The target is a fungal cupin type-2 domain-containing protein: MSSSAKPTYGGYNKNAPLPGLEILYKHKLQNTPGKSILGLRVDFPPGGDTPPHSHHGASVSVVVLAGKVFNKMNDEPIEIFETNGSFYESPTCKHKVSANVSDSEPATILATMIMETEKLEKLLENGPFGLVDVEEEYR

The starting binder is a nanobody: QVQLQESGGGLVQPGGSLRLSCAASGTISNFWRMGWYRQAPGKERELVASIFFDGSLNYAESVEGRFTISRDNVKNTLYLQMNSLKPEDTAMYYCRDGTGGSWGQGTQVTVSS

In silico complex, binder last:
């Protein structure tokens, strides 16, 4: 349990390493016709930071698998989530902060995404990075 | 692990041109972003130009209109065409993917009259 000042997020650094993305599973949902579910493992290296982005209208459920992450959605306050911590990103969510808290240790999250099957397949034509709609000014 | 090797640097007079190359051992279309960075003596490393997985491009304001980034997916090579070079472009130039891999040794560009 931390006994000192909480880590603070200093803003997006364009030189920070981007996270690795790996699709762990993808299925067509049998009880929700026309929709698919996809599990995306996000591997933050030390100091890793994802630029502000959205998810193309997907519902996204996130659980932290290891380490600690900063998270800011829309105009909500920045929060820190630790292992087993979870949060939900609505289809219109702007994910303004998604970053590793640590400059020395990695962090890992699982993002489970649900969206229209055909849209998902089109986004994946260029691999998992197509799942993340990075805001224009951070490209 | 993808290995990156920079080449093409050298000594050039102001107004000259150089073409930098970055050979990759793996498929460069599997990265978020491939980019060229530079570091002048006593300064921090800065992003000079980048290309995103979807083809979109970004240039530092100081080089826009003079530098052109491109890639050849068949040769797995990233290029930086540098025209109208200025003394302020003198730096060690590095290519890098966006996943935070190790920096290579870089290639020196020196612009002096």
């Amino acid at each position: 349990m931390s006994s000192s000042a909480k880590p603070t997020y200093g803003g997006y650094n364009k030189n920070a390493p981007l996270p690795g993305l790996e699709i762990l599973y993808k299925h067509k949902l049998q009880n929700t016709p026309g929709k698919s579910i996809l599990g995306l493992r996000v591997d933050f290296p030390p100091g890793g930071d994802t630029p502000p982005h959205s998810h193309h209208g997907a519902s996204v459920s996130v659980v932290v698998l290891a380490g600690k992450v900063f998270n800011k959605m829309n105009d909500e306050p920045i929060e820190i989530f630790e292992t087993n911590g979870s949060f939900y990103e609505s289809p219109t969510c702007k994910h303004k902060v998604s970053a590793n808290v640590s400059d020395s240790e990695p962090a890992t999250i699982l993002a489970t995404m649900i969206m229209e099957t055909e849209k998902l397949e089109k986004l994946l034509e260029n691999g998992p990075f197509g799942l993340v709609d990075v805001e224009e000014e951070y490209r | 692990q993808v290995q990156l090797q920079e080449s093409g640097g050298g000594l050039v007079q102001p107004g000259g041109s150089l073409r930098l190359s970055c050979a990759a051992s793996g498929t460069i279309s599997n990265f978020w972003r491939m980019g060229w960075y530079r570091q002048a003596p006593g300064k921090e490393r800065e992003l000079v130009a980048s290309i995103f997985f979807d083809g979109s491009l970004n240039y530092a304001e100081s080089v826009e209109g003079r530098f052109t980034i491109s890639r050849d997916n068949v040769k797995n090579t990233l290029y930086l065409q540098m025209n109208s070079l200025k003394p302020e472009d003198t730096a060690m130039y590095y290519c890098r993917d966006g996943t935070g891999g190790s920096w290579g040794q870089g290639t020196q560009v020196t612009v002096s009259s």

The site consists mainly of two target stretches: a largely loop region from Tyr12 to Leu21, and a run of helix and loop from Asn126 to Arg139. Numbering is sequential along each chain, without an antibody scheme, and residues below are the binder's unless marked as the target's. All structures and outcomes here are predictions from a structural model, unverified by experiment.

## Step 1: F31L+F52W

How would F31L+F52W change the interaction with the target?

Prediction: It would strengthen it, and both replacements are kept. In CDR1, Leu31 only grazes target Phe129, as phenylalanine did. In CDR2, Trp52 still rests against target Val134 and Arg139, while Arg33 gains contact with target Leu18. The broader indole may cover this surface better, though neither replacement is tested alone.

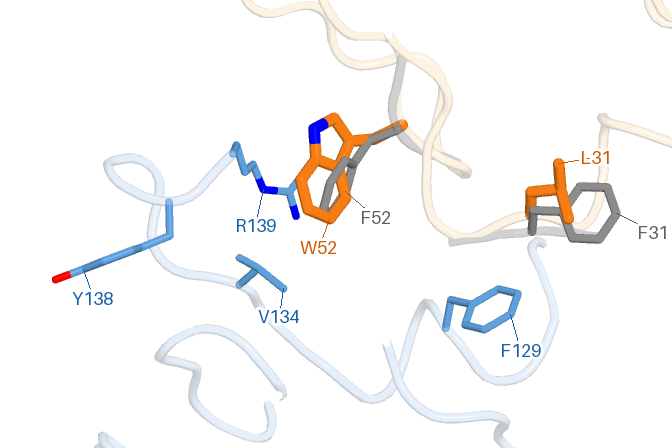
F31L+F52W near target Phe129, Val134 and Arg139, with old side chains gray, new ones orange and target residues blue. Only one of the repeated predictions is pictured each time, with dashes for its possible hydrogen bonds; the text counts only contacts that most of the models share.

## Step 2: S56A+R96K

Does S56A+R96K compromise recognition of the target?

Prediction: No, recognition is about the same, and the pair is not adopted. Ala56 in CDR2 gives up serine's hydrogen bond to target Arg139. Lys96 in CDR3 loses arginine's bond to the backbone of target Asn15, and Phe53 leaves target Asn126. These contacts appear dispensable here.

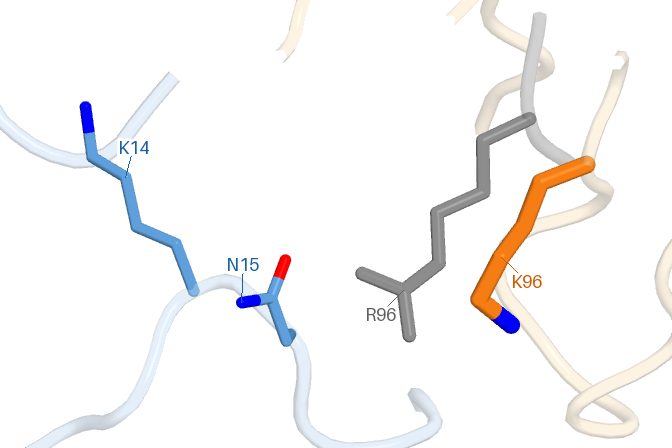
R96K beside target Lys14 and Asn15.

## Step 3: L31V+D54S

Would L31V+D54S help or hurt the interaction?

Prediction: Hurt. Position 31 stays marginal, but Ser54 in CDR2 cannot make aspartate's salt bridge with target Arg139, and Ser56 loses its bond to that arginine too. The missing negative charge is the likelier cause.

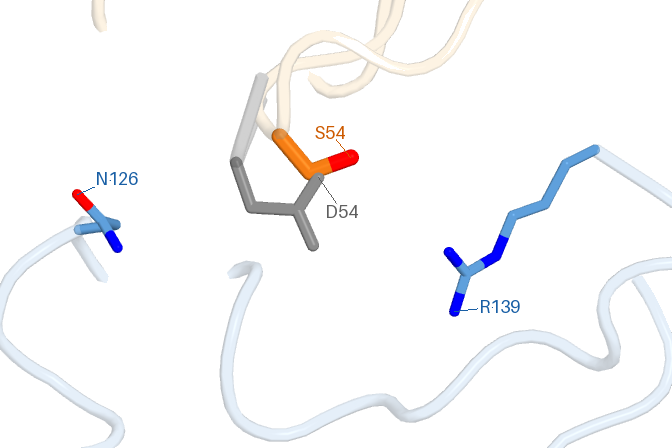
D54S with target Asn126 and Arg139.

## Step 4: W32F+D54F

Does the W32F+D54F variant retain less affinity than the best design so far?

Prediction: Yes, far less, and the model cannot place it reliably. Trp32 in CDR1 normally nestles among target Leu18, Leu21, Phe129 and Val132 and hydrogen-bonds to the target's Pro19 backbone. Shrinking it while removing the Asp54 salt bridge probably undermines both places at once.

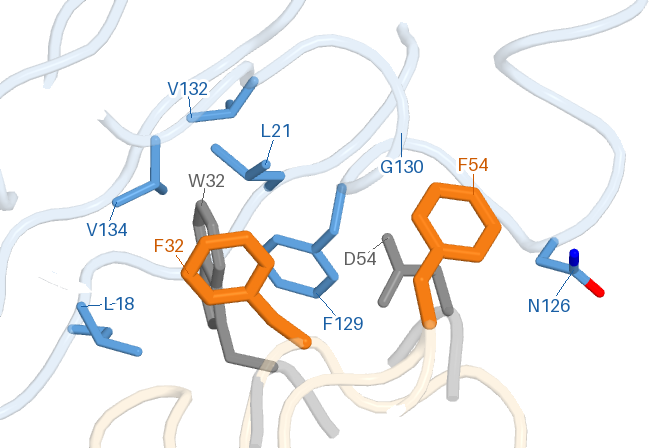
W32F+D54F among target Leu18, Leu21, Phe129 and Val132.

## Step 5: N58S

Does N58S make the nanobody bind better?

Prediction: Yes, much better, and it is carried forward. Asn58 in CDR2 simply leans on target Arg139, whereas the shorter serine hydrogen-bonds to that residue's backbone. A small hydroxyl seems to fit this spot well. Trp32 also gains packing with target Pro19, and the framework Arg45 backbone bonds to target Asn15.

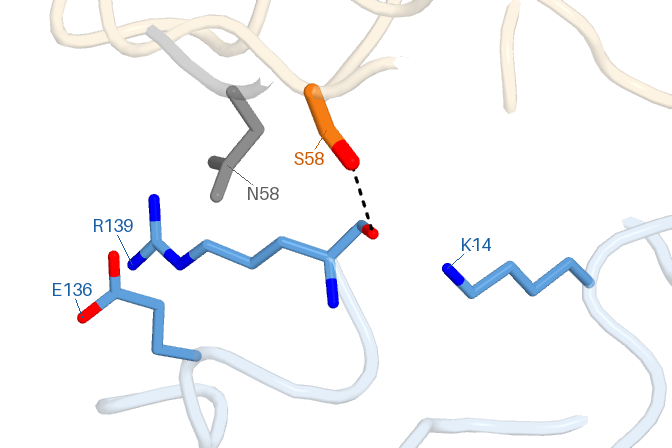
N58S near target Lys14, Glu136 and Arg139.

## Step 6: G98R

Does G98R tend to improve or spoil binding?

Prediction: It spoils it badly. Position 98 in CDR3 keeps its backbone bond with target Leu18, and the arginine adds bonds to the backbone of target Lys14 and Ala16. However, Arg33 loses target Leu18, and framework Arg45 and Leu47 lose their backbone bonds to target Asn15. The long side chain may win its contacts at its neighbors' expense.

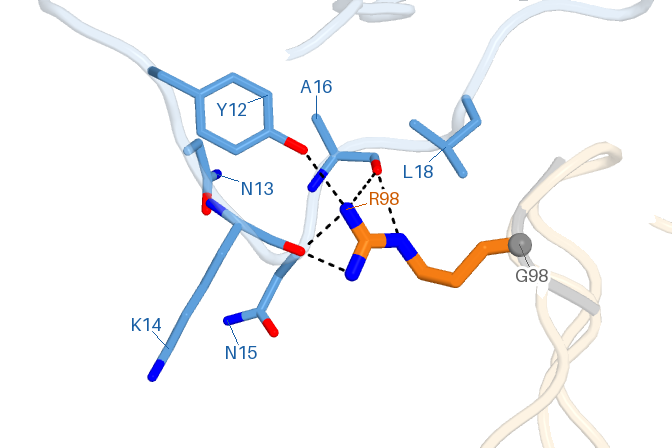
G98R beside target Lys14, Asn15, Ala16 and Leu18.

## Step 7: W32A+T99I

How would W32A+T99I change the interaction?

Prediction: It would weaken it greatly, leaving no dependable bound structure. Thr99 in CDR3 only skims the target loop around Pro19, while Trp32 fills a hydrophobic patch that alanine could hardly cover. That loss is the more plausible cause.

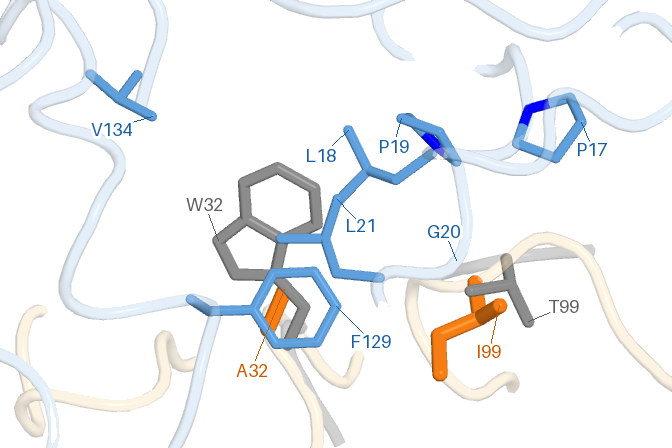
W32A+T99I near target Leu18, Pro19, Leu21 and Phe129.

## Step 8: F53L+T99F

Does F53L+T99F compromise recognition?

Prediction: Yes, severely, and the binding position becomes uncertain. Phe53 in CDR2 lies against target Phe129 and Gly130, a surface that may suit a flat ring better than leucine. Added bulk at position 99 could also be responsible.

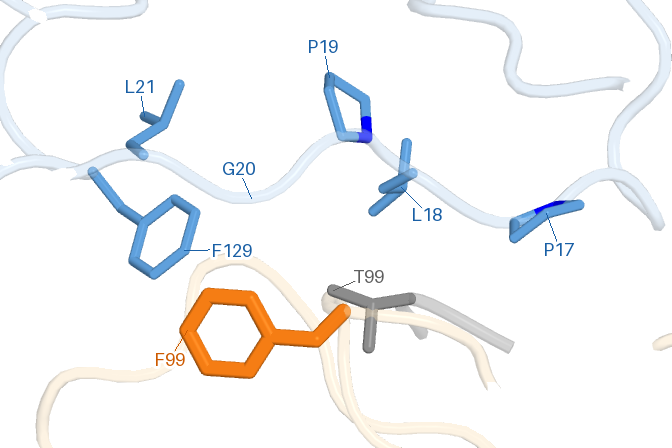
T99F by target Pro17, Leu18, Pro19 and Gly20.

## Step 9: S58R+G100I

Would S58R+G100I help or hurt?

Prediction: Hurt. Arg58 forms a salt bridge with target Glu136, but forfeits serine's bond to the target Arg139 backbone and brings a positive charge close to that arginine. The framework bonds to target Asn15 also go. Ile100 in CDR3, like glycine, just brushes target Pro17, so position 58 is the likelier cause.

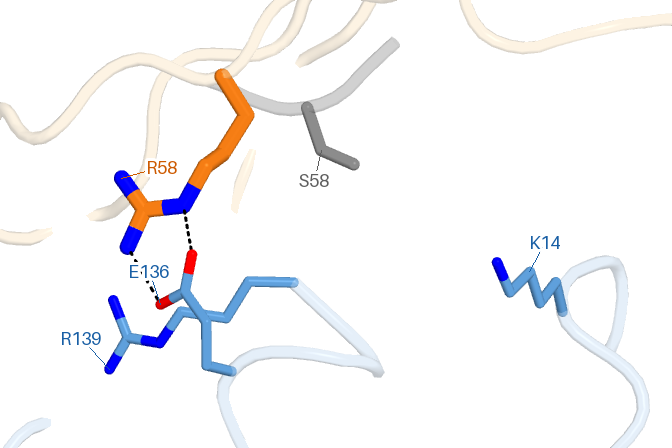
S58R with target Glu136 and Arg139.

## Step 10: S56E+S58E

Does the S56E+S58E variant retain less affinity than the best design so far?

Prediction: Yes, it retains less. Glu56 gains a salt bridge with target Arg139, but both glutamates approach the negative target Glu136, and Ser58's bond to the target backbone disappears. With opposite target charges so close together, a long charged side chain may meet repulsion whichever sign it carries.

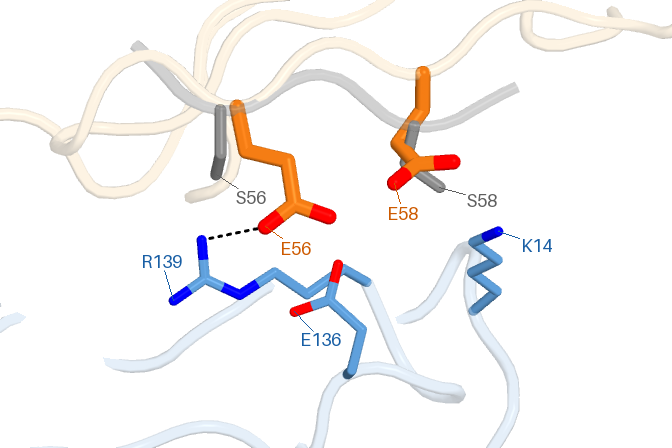
S56E+S58E near target Glu136 and Arg139.

## Step 11: W32T+R96N

Does W32T+R96N make the nanobody bind better?

Prediction: No, it binds far worse. Thr32 reaches target Leu18 and Phe129 but no longer Pro19, Leu21 or Val132, and Trp52 loses target Leu18 and Val134. Position 96 has no stable contact before or after, which points toward the lost tryptophan.

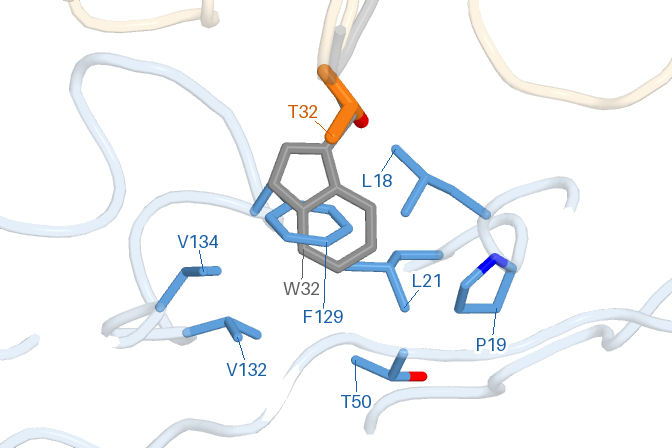
W32T among target Leu18, Pro19, Leu21, Phe129 and Val132.

## Step 12: T99W

Does T99W tend to improve or spoil binding?

Prediction: It tends to spoil it. Tryptophan presses against target Pro19, Gly20 and Pro45, which threonine only skims, while Leu47 loses its bond to target Asn15. The contacts do not clearly explain the decline, though a bulky ring may shift the binder.

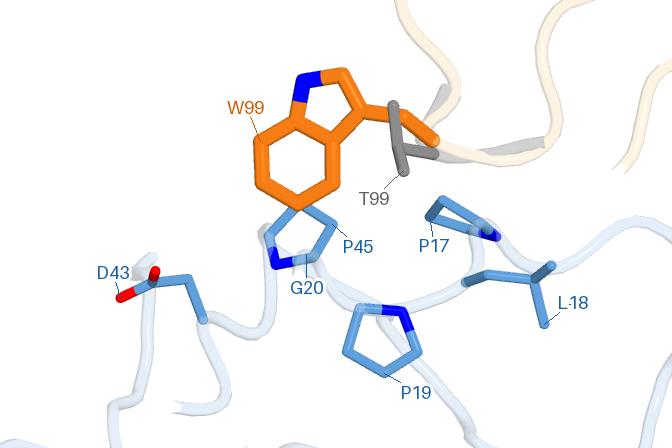
T99W against target Pro19, Gly20 and Pro45.

## Step 13: N30L+T99V

How would N30L+T99V change the interaction?

Prediction: It likely wouldn't, and the pair is not adopted. Leu30 in CDR1 stays at the fringe of target Phe129, as asparagine did. Val99 now meets target Leu18 and is probably tolerated because it is close to threonine in size.

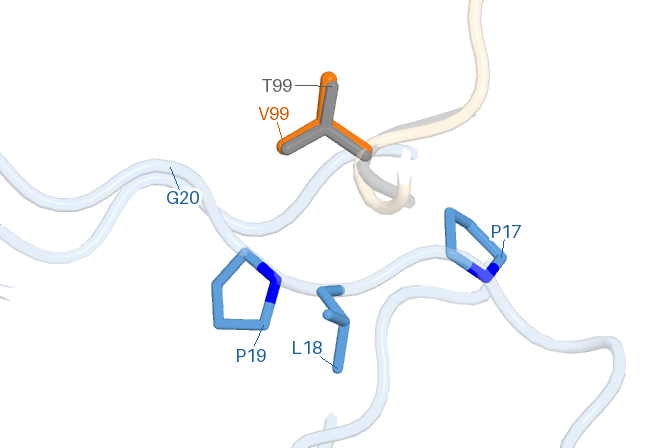
T99V beside target Leu18 and Pro19.

## Step 14: W32F

Does W32F alone compromise recognition?

Prediction: Yes. Phenylalanine holds on to target Leu18, Phe129 and Val132 but loses Pro19 and Leu21, so the patch seems to need tryptophan's full width. The milder decline than in step 4 suggests that D54F contributed there, although the parent designs differ.

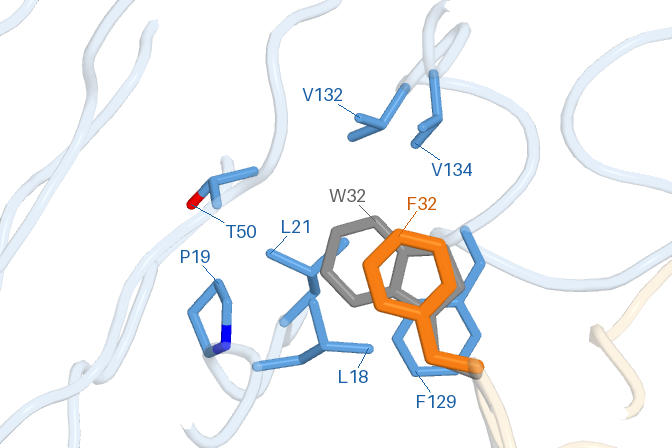
W32F among target Leu18, Pro19, Leu21, Phe129 and Val132.

## Step 15: R33A+G98R

Would R33A+G98R help or hurt?

Prediction: Help, greatly, and both replacements are kept. Ala33 in CDR1 largely withdraws from target Leu18, and Arg98 lies against that leucine while preserving their backbone bond. Framework Tyr37 and Arg96 gain bonds to the backbone of target Lys14 and Asn15, respectively, though Leu47 loses its bond to target Asn15.

G98R alone fares badly on the same parent in step 6, so removing Arg33 changes the result, perhaps by relieving crowding and repulsion between the arginines. R33A is not tested alone.

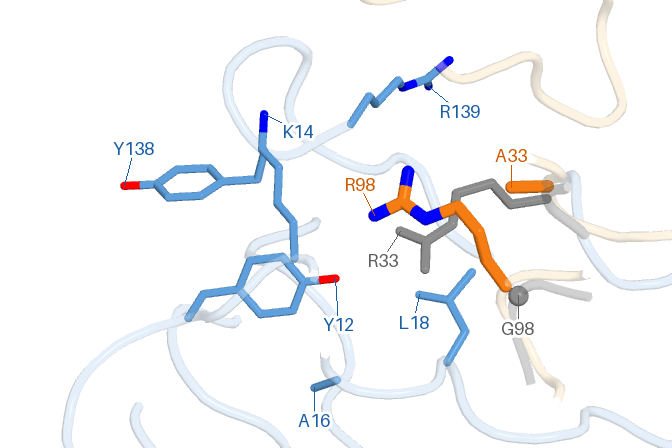
R33A+G98R near target Lys14, Ala16 and Leu18.

## Step 16: S58E+R98K

Does the S58E+R98K variant retain less affinity than the best design so far?

Prediction: Yes, far less. Glu58 loses serine's bond to the target Arg139 backbone. Lys98 keeps the backbone bond with target Leu18 but not the packing, and Tyr37 lets go of target Lys14 and Asn15. Either replacement could be responsible.

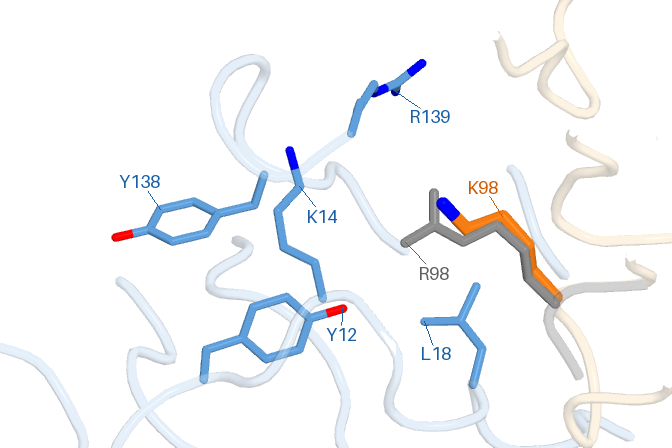
R98K near target Lys14 and Leu18.

## What this target favors

The best design overall comes from step 15. It carries F31L+R33A+F52W+N58S+G98R and is predicted to bind far better than the start, with a confidently modelled interface.

Its sequence is: QVQLQESGGGLVQPGGSLRLSCAASGTISNLWAMGWYRQAPGKERELVASIWFDGSLSYAESVEGRFTISRDNVKNTLYLQMNSLKPEDTAMYYCRDRTGGSWGQGTQVTVSS

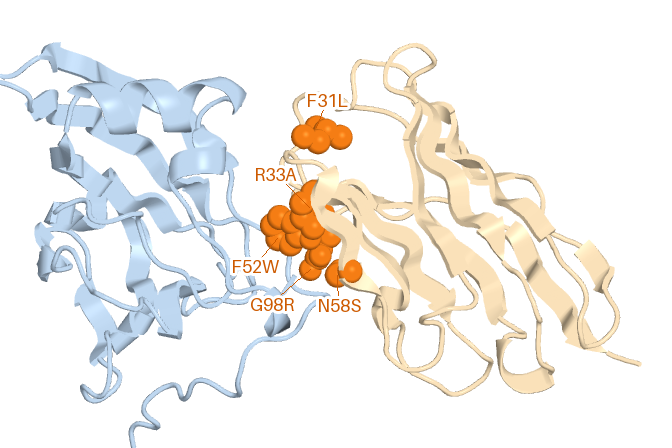
The final complex, with the target pale blue, the binder pale orange and side chains that differ from the start as orange spheres.

The predictions favor an aromatic core. Trp32 spans target Leu18, Pro19, Leu21, Phe129 and Val132, and every variant with a smaller residue there does worse. Trp52 covers target Leu18, Val134 and Arg139, and Phe53 covers target Asn126, Phe129 and Gly130, though neither is tested in isolation.

Around target Arg139, they favor a negative charge at position 54 and a small hydrogen-bonding serine at 58. Along the target's Lys14 to Leu18 loop, they favor Arg98 paired with a small residue at 33, supported by framework Tyr37, Arg45 and Leu47. Positions 30, 56 and 96 appear more forgiving.

They disfavor shrinking Trp32, removing the Asp54 charge, long charged side chains at 58, bulky rings at 99, and arginines at both 33 and 98.